The target is a plastocyanin-like protein from Pentapetalae.

Target sequence: MVHGRDPVLHDVGGGRQNWKPGVNFSDWSTHQHFYIGDWLYFGFDKNLYSVLEVNKSNQESCNEADFITNITKGGRDVFELKEARPYYFISGRGFCFQGMKLSVNVENTPPALPPSPGGSSFPPKFFGHSHLPMLVASVFWLFVG

Starting minibinder sequence: SSSKVAPMEVDGVILTATVYVRLDDDGDVDFDIIVKYKGKKGSVHEEKSKAEEVMEVTAIIKVDDVEVEVNVKATYKGDDEFDLEVEVEEL

This is the structural model for those sequences.
């Protein structure tokens, strides 16, 4: 791959069925790094809980009526982190007051990871040699080629 | 856990299938397949009991007006790691 790290799927709450009361989501979240393109995985009993994206003010007040996105489908639901900003989530029906709320801070994608040992790509000499004698125009030409 | 991205082009737009394979504490192997196309997504979750070293999952996922078949072959390597072969085909 020429750019970006592979997207990570983050198990909310640290487990496959951990969107539930009694989990310290703040503690879980602060020990993670979230980048643009990553996914949150919410595992829960759909008959008991829901997942709603809300703004900060509505998370603090546990106001589900004015949600941004209803993520709830089957109880194994994923959400794409599309922007480098904080995101806020709650469960409705009073469970937000019981601690079912999550805040994640999403950062810009880090630089691409180096290729794995033994998986080296095509040597760049064909592109470098062909264009170096002409003059190194700019890094832009490498991305066009 | 292990993951793999399998891109393909559909009607001039890139469709991606991202496959996540993870061993659960219960001895099950969880497969999560997320297909992204034109800003929309579809996803499937499958579980297999870890019976042998090699596991195969086939998922059919509809995103927008496109339906794809995702074929995953996962070979367990130990320590919650897998070698993944992923094929995506438009139906």
């Amino acid at each position: 791959m020429v750019h970006g790290r592979d997207p990570v799927l983050h198990d909310v709450g640290g487990g496959r069925q951990n969107w539930k009361p009694g989990v310290n989501f703040s503690d879980w979240s602060t020990h993670q790094h979230f980048y643009i393109g990553d996914w949150l995985y919410f595992g829960f009993d759909k008959n008991l809980y829901s997942v709603l994206e809300v703004n900060k003010s509505n998370q603090e007040s546990c106001n589900e009526a004015d949600f941004i996105t209803n993520i709830t489908k089957g109880g194994r639901d994923v959400f794409e982190l599309k922007e480098a900003r904080p995101y806020y989530f709650i469960s409705g029906r009073g469970f937000c007051f019981q601690g079912m709320k999550l805040s994640v801070n999403v950062e810009n994608t880090p630089p691409a990871l180096p290729p794995s040992p033994g998986g080296s790509s095509f040597p760049p000499k064909f592109f470098g040699h062909s264009h170096l004698p002409m003059l190194v125009a700019s890094v832009f030409w490498l991305f066009v080629g | 856990s292990s993951s793999k991205v399998a891109p393909m082009e559909v009607d001039g737009v890139i469709l991606t299938a991202t496959v996540y394979v993870r061993l659960d504490d219960d001895g099950d192997v969880d497969f999560d397949i997320i297909v992204k196309y034109k800003g929309k997504k579809g996803s499937v979750h499958e579980e297999k009991s870890k019976a042998e070293e090699v596991m195969e999952v086939t998922a059919i996922i509809k995103v927008d007006d496109v339906e794809v078949e995702v074929n995953v072959k996962a070979t367990y390597k130990g320590d919650d790691e897998f070698d993944l072969e992923v094929e995506v085909e438009e139906l």

All structures and binding outcomes here are computed predictions, not measurements.

Step 1 makes the binder substitutions S3Y, L23N, D32N and K36Q. Ser3 has no steady contact, Leu23 grazes the target's Arg16, Asp32 rests against its Leu9 and Tyr41, and Lys36 forms a salt bridge with its Glu80. The variant ranks worse than the starting design, which remains the current lead. No reliable pose emerges, though losing the charge opposite Glu80 is one plausible cost.

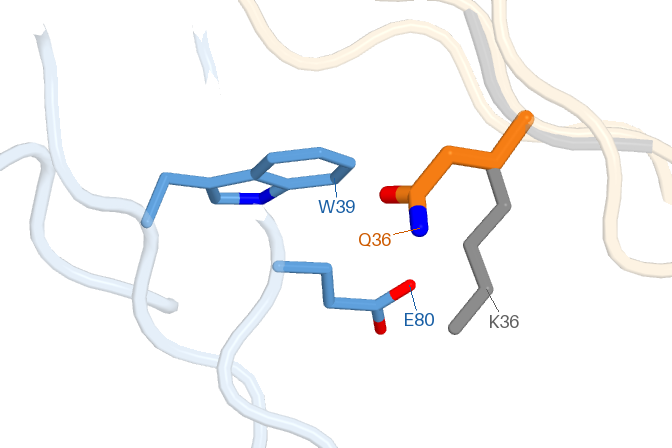
K36Q on the lead's pose near target Trp39 and Glu80, with the old side chain gray, the new one orange and target residues blue. Each close-up shows one of several predicted models, with close polar atoms joined by dashes; the text counts only contacts that most of the models share.

Step 2 combines Y20L, R22N, K36Q and S49A. On the binder's second strand, Tyr20 covers target Pro7, Val8 and Leu9 and hydrogen bonds to the Pro7 backbone, while Arg22 pairs with target Asp11 and lies against Arg16. Lys36 pairs with Glu80, and Ser49 sits in a loop without steady contact. The set is expected to hurt. Its placement is uncertain, but giving up an aromatic ring and both charge pairs could explain the result.

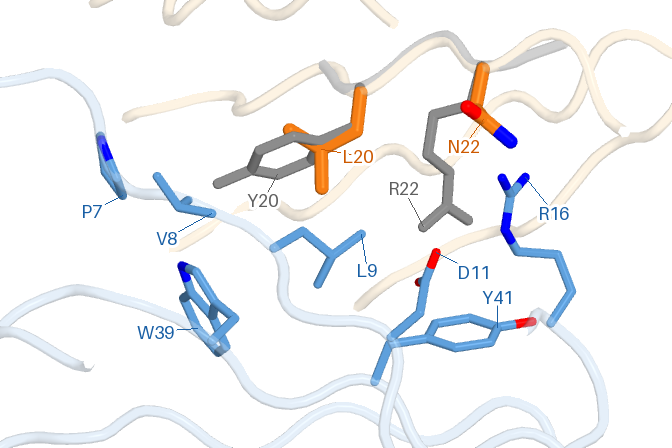
Y20L and R22N on the lead's pose, near target Pro7, Leu9, Asp11 and Arg16.

Step 3 joins Y20L and R22N to S3T and L23I, again replacing the binder's contacts with target Pro7 to Leu9 and Asp11, plus two peripheral residues. This is predicted to weaken binding, and the pose is unresolved. Since Lys36 is intact, the shared substitutions at 20 and 22 are natural suspects.

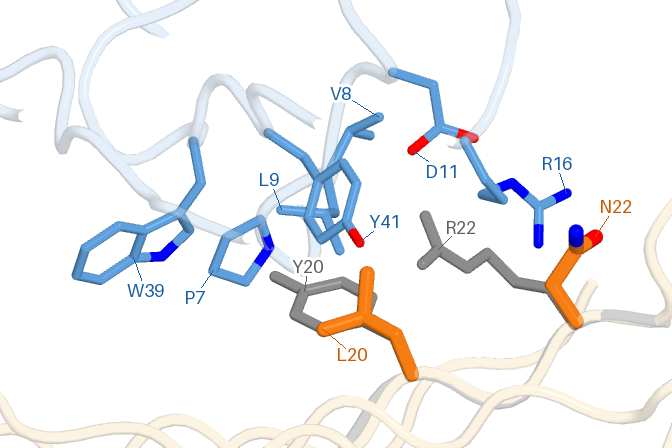
Y20L and R22N from this variant on the lead's pose, beside target Val8, Leu9 and Asp11.

Step 4 tries S1G, R22Q and E46H. Of the original residues, only Arg22 holds a steady contact, at the target's Asp11 and Arg16. The variant is expected to be a weaker binder. No dependable pose is available, but glutamine cannot form a salt bridge, which suggests that the positive charge matters.

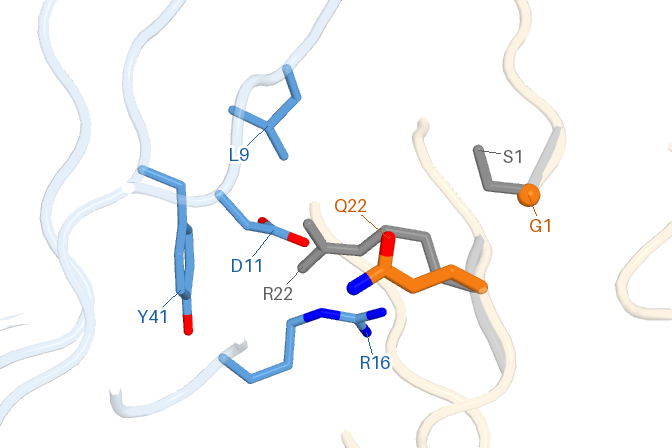
R22Q and S1G on the lead's pose, with target Leu9, Asp11, Arg16 and Tyr41.

Step 5 introduces D24R, K36Y, H45Q and E47K. Binder Asp24 brushes target Arg16 and Lys36 pairs with Glu80; on the fourth strand, His45 leans on target Arg76 and Glu47 forms a salt bridge with it. The combination is predicted to be harmful and yields no clear pose. Positive charges placed near the target's arginines may be repelled.

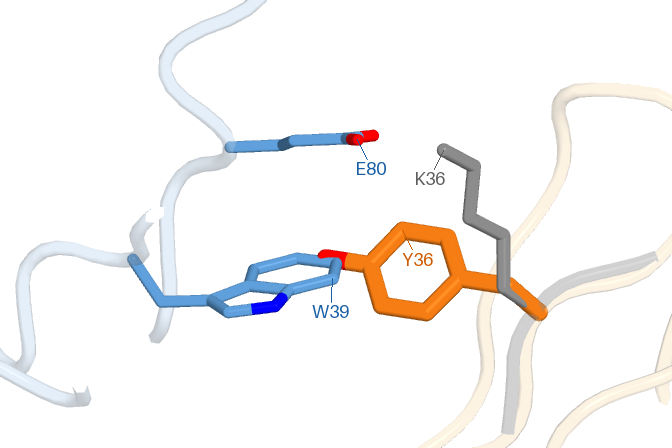
K36Y on the lead's pose, next to target Trp39 and Glu80.

Step 6 makes S3R, R22L, I34K and K41P. Ser3 is free of steady contact, Arg22 pairs with target Asp11, and Ile34 and Lys41 both lie on target Trp39 and Val78. The design ranks worse, with no trustworthy placement. Besides the lost charge pair, a new charge on a nonpolar patch and a proline within a strand are possible liabilities.

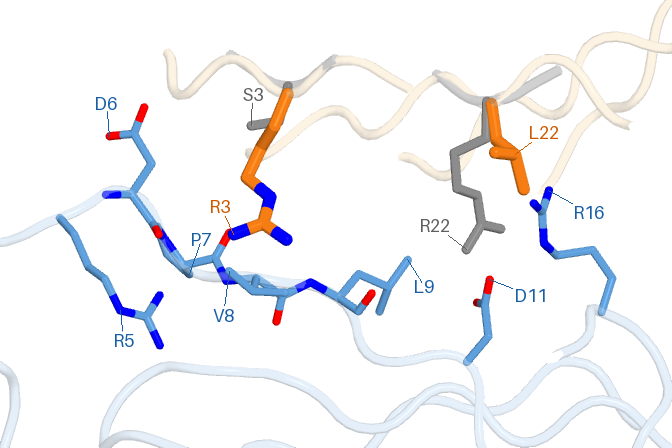
R22L and S3R on the lead's pose, near target Pro7, Asp11 and Arg16.

Step 7 applies L23S, D24E and D30V around the target's Arg16, which Leu23 and Asp24 only skim and Asp30 holds in a salt bridge. These substitutions are expected to hurt. The binder cannot be placed reliably, so blaming the loss of the Asp30 charge is only an inference.

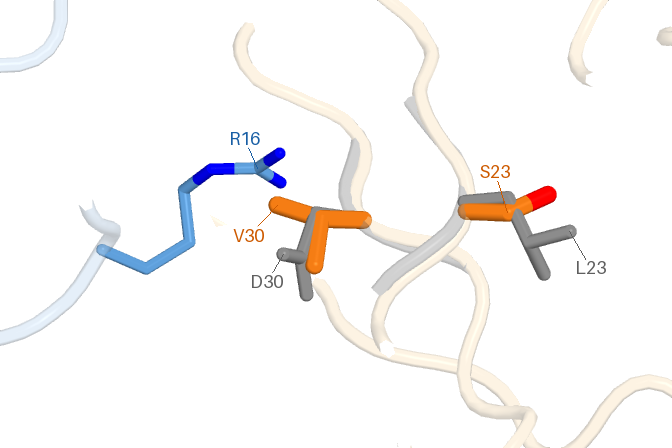
D30V and L23S on the lead's pose, beside target Arg16.

Step 8 tests D32E, G39K and K41V. Asp32 meets target Leu9 and Tyr41, loop residue Gly39 just reaches target Lys82, and Lys41 lies across Trp39 and Val78. Binding is predicted to weaken, and the pose stays undefined. Possibly valine is too short to replace lysine's hydrocarbon stem, or the new lysine is repelled by Lys82.

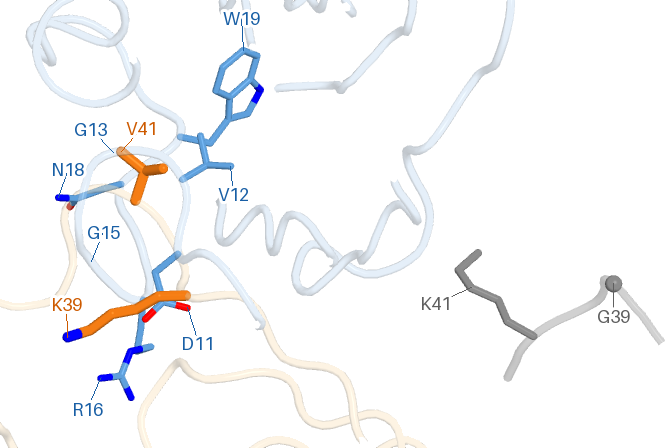
K41V and G39K on the lead's pose, with target residues including Asp11, Arg16 and Trp19.

Step 9 brings together Y20F, D32L and H45F. Tyr20 sits on target Pro7 to Leu9, Asp32 on Leu9 and Tyr41, and His45 on Arg76. The variant is expected to be a much stronger binder and becomes the current lead. In a shifted pose, Phe20 gives up the hydrogen bond but adds target Trp39, Leu32 touches Leu9, and Phe45 spans Tyr41 and Arg76. Binder Ser3 and Val5 now meet Pro7, with Ser3 bonding to its backbone, while Glu47 loses its salt bridge. Nonpolar side chains probably suit this largely hydrophobic surface because they are cheaper to strip of water, though no single substitution can be credited.

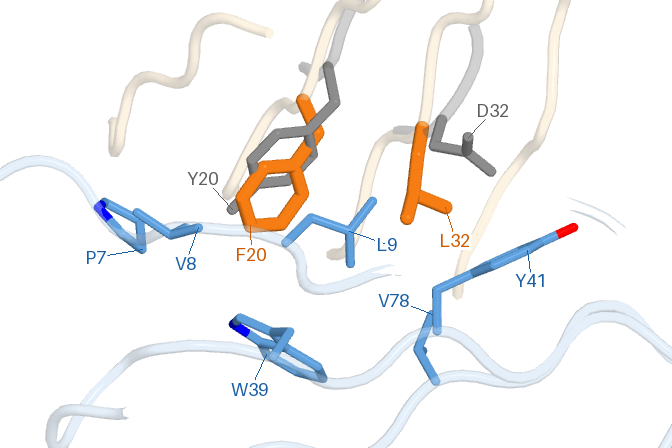
Y20F and D32L among target Pro7, Leu9, Trp39 and Tyr41.

Step 10 makes I34L, K36R, K41E and F45M. In the current lead, Ile34, Lys36 and Lys41 all touch target Trp39, Lys36 also pairs with Glu80, and Phe45 covers Tyr41 and Arg76. The result ranks worse. The binder docks differently: Leu34 and Glu41 keep Trp39, but Met45 loses Tyr41. Arg36 retains the salt bridge yet approaches target Lys82, and Glu41 nears Glu80, so like-charge repulsion may add to the loss of the ring.

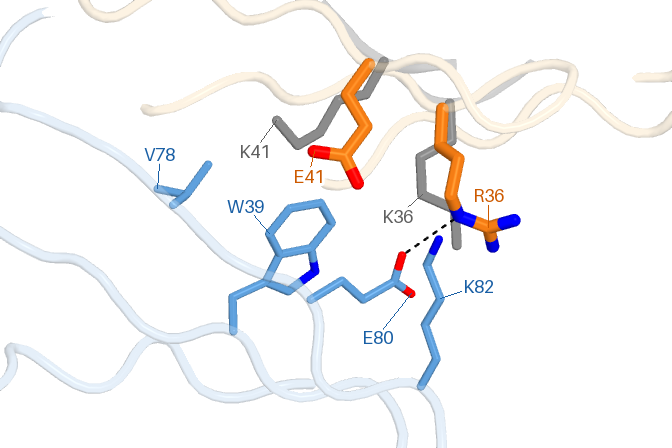
K41E and K36R near target Trp39, Val78, Glu80 and Lys82.

Step 11 tries S3D, R22I and D24G. Ser3 bonds to the target's Pro7 backbone, Arg22 pairs with Asp11 while touching Leu9 and Arg16, and Asp24 grazes Arg16. The set is predicted to be harmful. In a different pose, Asp3 has no steady contact and Ile22 lies against Leu9, Arg16 and Tyr41. That packing apparently does not repay the lost polar interactions.

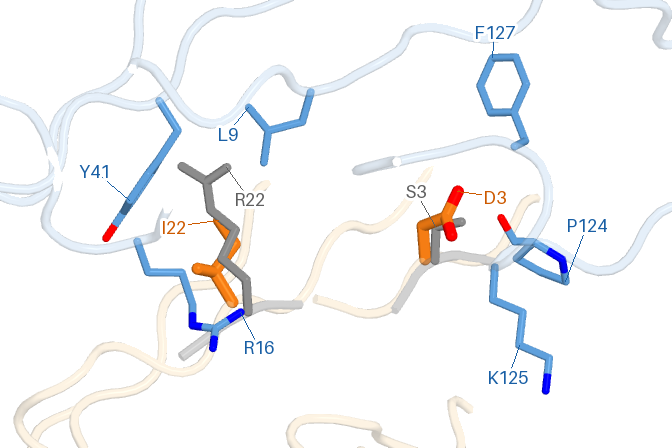
R22I and S3D with the lead laid onto the new pose, showing target Leu9, Arg16 and Tyr41.

Step 12 combines T18I, R22I, L23W and I34F. Thr18 skims target Pro7 and Trp39, Arg22 pairs with Asp11, the Leu23 backbone hydrogen bonds to Arg16, and Ile34 rests on Trp39. This is predicted to weaken binding greatly. The pose shifts so that Ile18 touches Trp39, Phe34 covers Trp39 and Val78, and binder Glu46 pairs with Arg76. However, the Asp11 bridge and backbone bond disappear, Leu32 leaves Leu9, and Phe45 leaves Arg76. The added bulk may push the binder out of its fit.

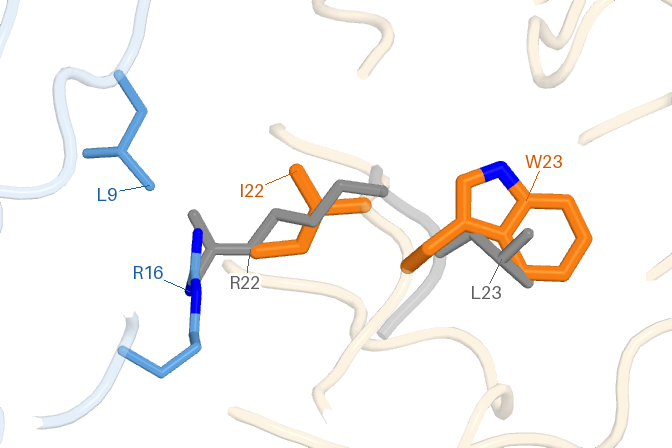
R22I and L23W with the lead laid onto the new pose, beside target Leu9 and Arg16.

Step 13 introduces S3R, D24W, D30Q and K36H. Ser3 bonds to target Pro7, Asp24 brushes Arg16, and Asp30 and Lys36 form salt bridges with Arg16 and Glu80 respectively. The variant is expected to be a weaker binder. It adopts another pose, with Arg3 on Pro7, Trp24 on Arg16 and Tyr41, Gln30 hydrogen bonded to Tyr41, and His36 on Trp39. These contacts seem a poor exchange for the salt bridges and the Ser3 bond.

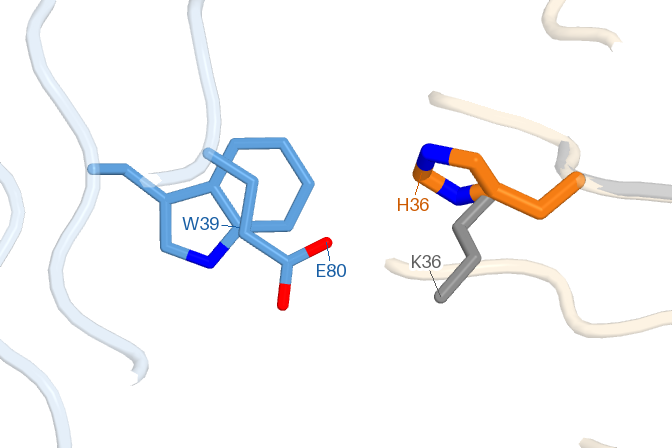
K36H with the lead laid onto the new pose, near target Trp39 and Glu80.

Step 14 applies F20S, R22E and D24N. Phe20 covers target Pro7, Val8, Leu9 and Trp39, Arg22 pairs with Asp11, and Asp24 lies at the fringe of Arg16. The design ranks far worse and has no credible pose. Serine would probably leave the hydrophobic patch uncovered, while glutamate would face the like charge of Asp11.

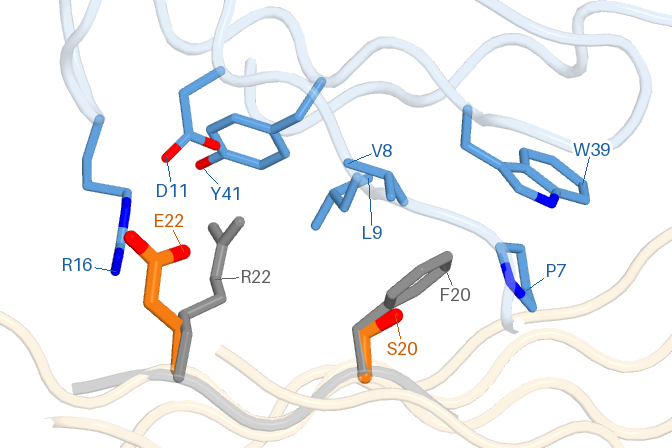
R22E and F20S on the lead's pose, with target Pro7, Leu9, Asp11 and Trp39.

Step 15 makes R22K, L23W and K36R. Arg22 and Lys36 pair with target Asp11 and Glu80, and Leu23 bonds to Arg16 through its backbone. The substitutions are expected to hurt badly. Both salt bridges survive in a different pose, but Lys22 no longer touches Leu9 or Arg16, Trp23 loses steady contact, and Arg36 nears target Lys82. Preserving charge is evidently not enough; side-chain shape probably matters too.

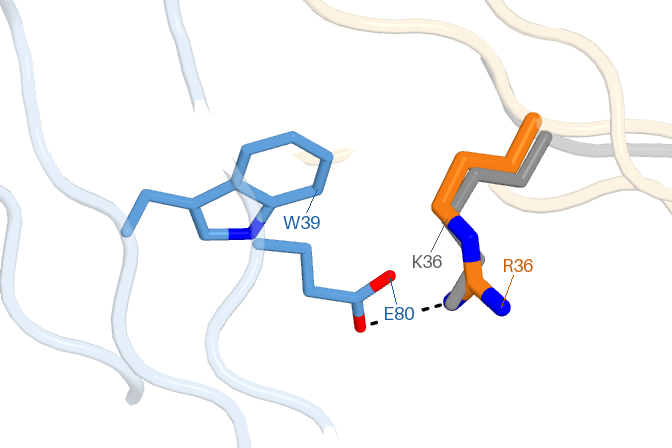
K36R beside target Trp39 and Glu80.

Step 16 tests F20L, L32F and K36Q. Phe20 covers target Pro7 to Leu9 and Trp39, Leu32 touches Leu9, and Lys36 meets Trp39 and Glu80. The variant is predicted to weaken binding. As the pose shifts, Leu20 leaves Pro7 and Val8 and gains Val78, Phe32 moves onto Tyr41, Arg76 and Val78, and Gln36 has just a hydrogen bond to Glu80. Binder Arg22 and Leu23 both lose Arg16, so relocating the ring may disturb the alignment of the second strand.

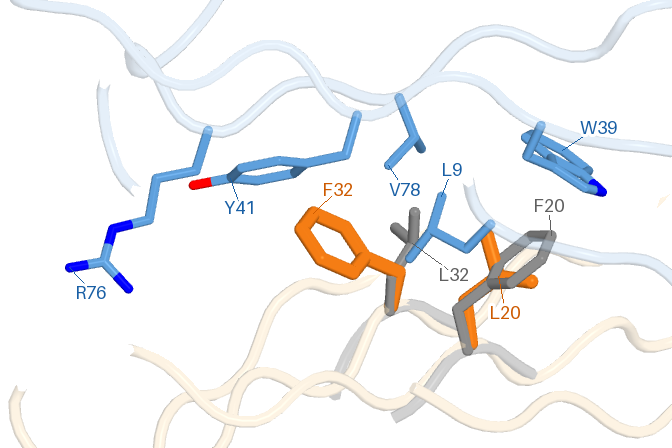
F20L and L32F with the lead laid onto the new pose, among target Leu9, Trp39, Tyr41 and Val78.

Step 17 pairs F20L and L32F, at the same contacts around target Leu9, with K73R on the sixth strand, where Lys73 has no steady partner. It ranks worse than the current lead. Leu20 and Phe32 settle as in the previous step, the same Arg16 contacts vanish, and Arg73 stays off the target. With Lys36 retained, the exchange at 20 and 32 is the likely cause.

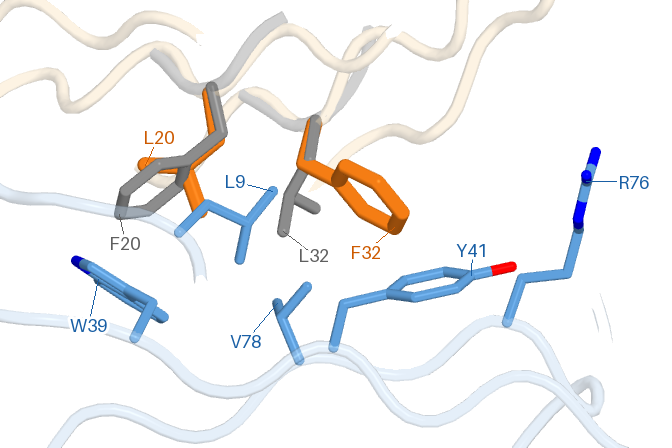
F20L and L32F from this variant, with the lead laid onto the new pose, near target Leu9, Tyr41 and Arg76.

Step 18 combines T18V, D25E, L32P and K50L. Thr18 skims target Pro7 and Trp39, Leu32 touches Leu9, and loop residues Asp25 and Lys50 have no steady contact. The set is predicted to strengthen binding and becomes the current lead. Each new residue keeps much the same contacts, but the pose shifts and binder Ile34 and Phe45 gain target Val78. Compact Pro32 may allow a closer approach, although proline often disrupts strands and its effect is not isolated.

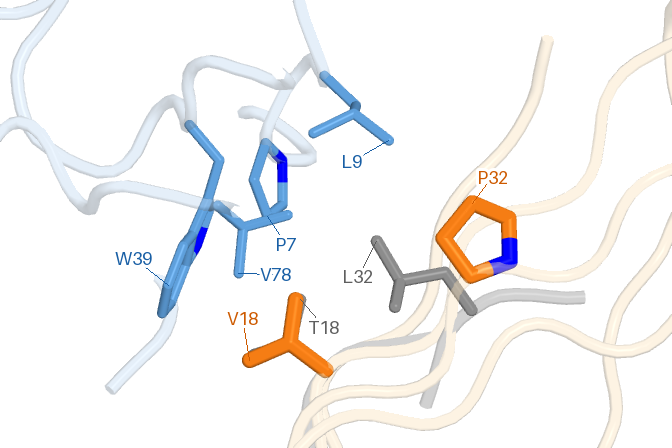
L32P and T18V near target Pro7, Leu9, Trp39 and Val78.

Step 19 tries R22Q, L23W and F45L. Arg22 pairs with target Asp11, the Leu23 backbone bonds to Arg16, and Phe45 covers Tyr41, Arg76 and Val78. The variant is expected to be a much weaker binder. In a different pose, Gln22 hydrogen bonds to Asp11 and touches Arg16 and Tyr41, Trp23 only grazes the target, and Leu45 has no steady contact. Losing the salt bridge, backbone bond and ring together probably explains the drop.

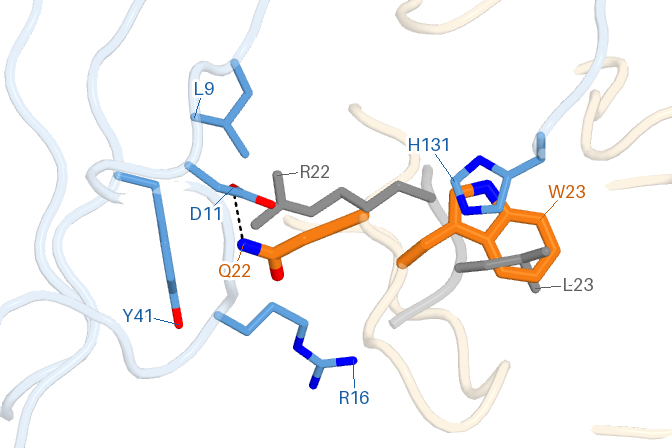
R22Q and L23W with the lead laid onto the new pose, beside target Asp11, Arg16 and Tyr41.

The best design is the lead from step 18, carrying T18V, Y20F, D25E, D32P, H45F and K50L relative to the start. It ranks far better than the starting design, and its interface is predicted with confidence.

Final sequence: SSSKVAPMEVDGVILTAVVFVRLDEDGDVDFPIIVKYKGKKGSVFEEKSLAEEVMEVTAIIKVDDVEVEVNVKATYKGDDEFDLEVEVEEL

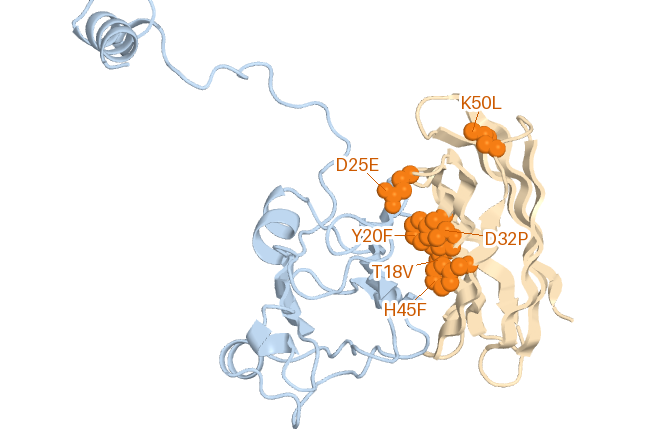
The final complex, with the target pale blue, the binder pale orange and side chains that differ from the start as orange spheres.

For this target, the predictions favor a nonpolar center bordered by matched charges. The center uses phenylalanine at binder position 20 over target Pro7, Val8, Leu9 and Trp39, and another at 45 over Tyr41, Arg76 and Val78. Position 32 suits proline or leucine against Leu9, while Ile34 and the long side chain of Lys41 cover Trp39 and Val78. Around this, the predictions favor binder Arg22 opposite Asp11, Asp30 opposite Arg16 and Arg76, and Lys36 opposite Glu80, with Ser3 and Val5 at Pro7 and the Leu23 backbone bonded to Arg16.

They disfavor replacing those charged residues, even by swapping lysine and arginine, as well as moving the ring from 20 to 32, putting a nonaromatic residue at 45, or placing an acid at 41. Tryptophan at 23 accompanies a large predicted loss each time, though always alongside a change at 22. Because every step changes several residues, these preferences are inferences from combinations.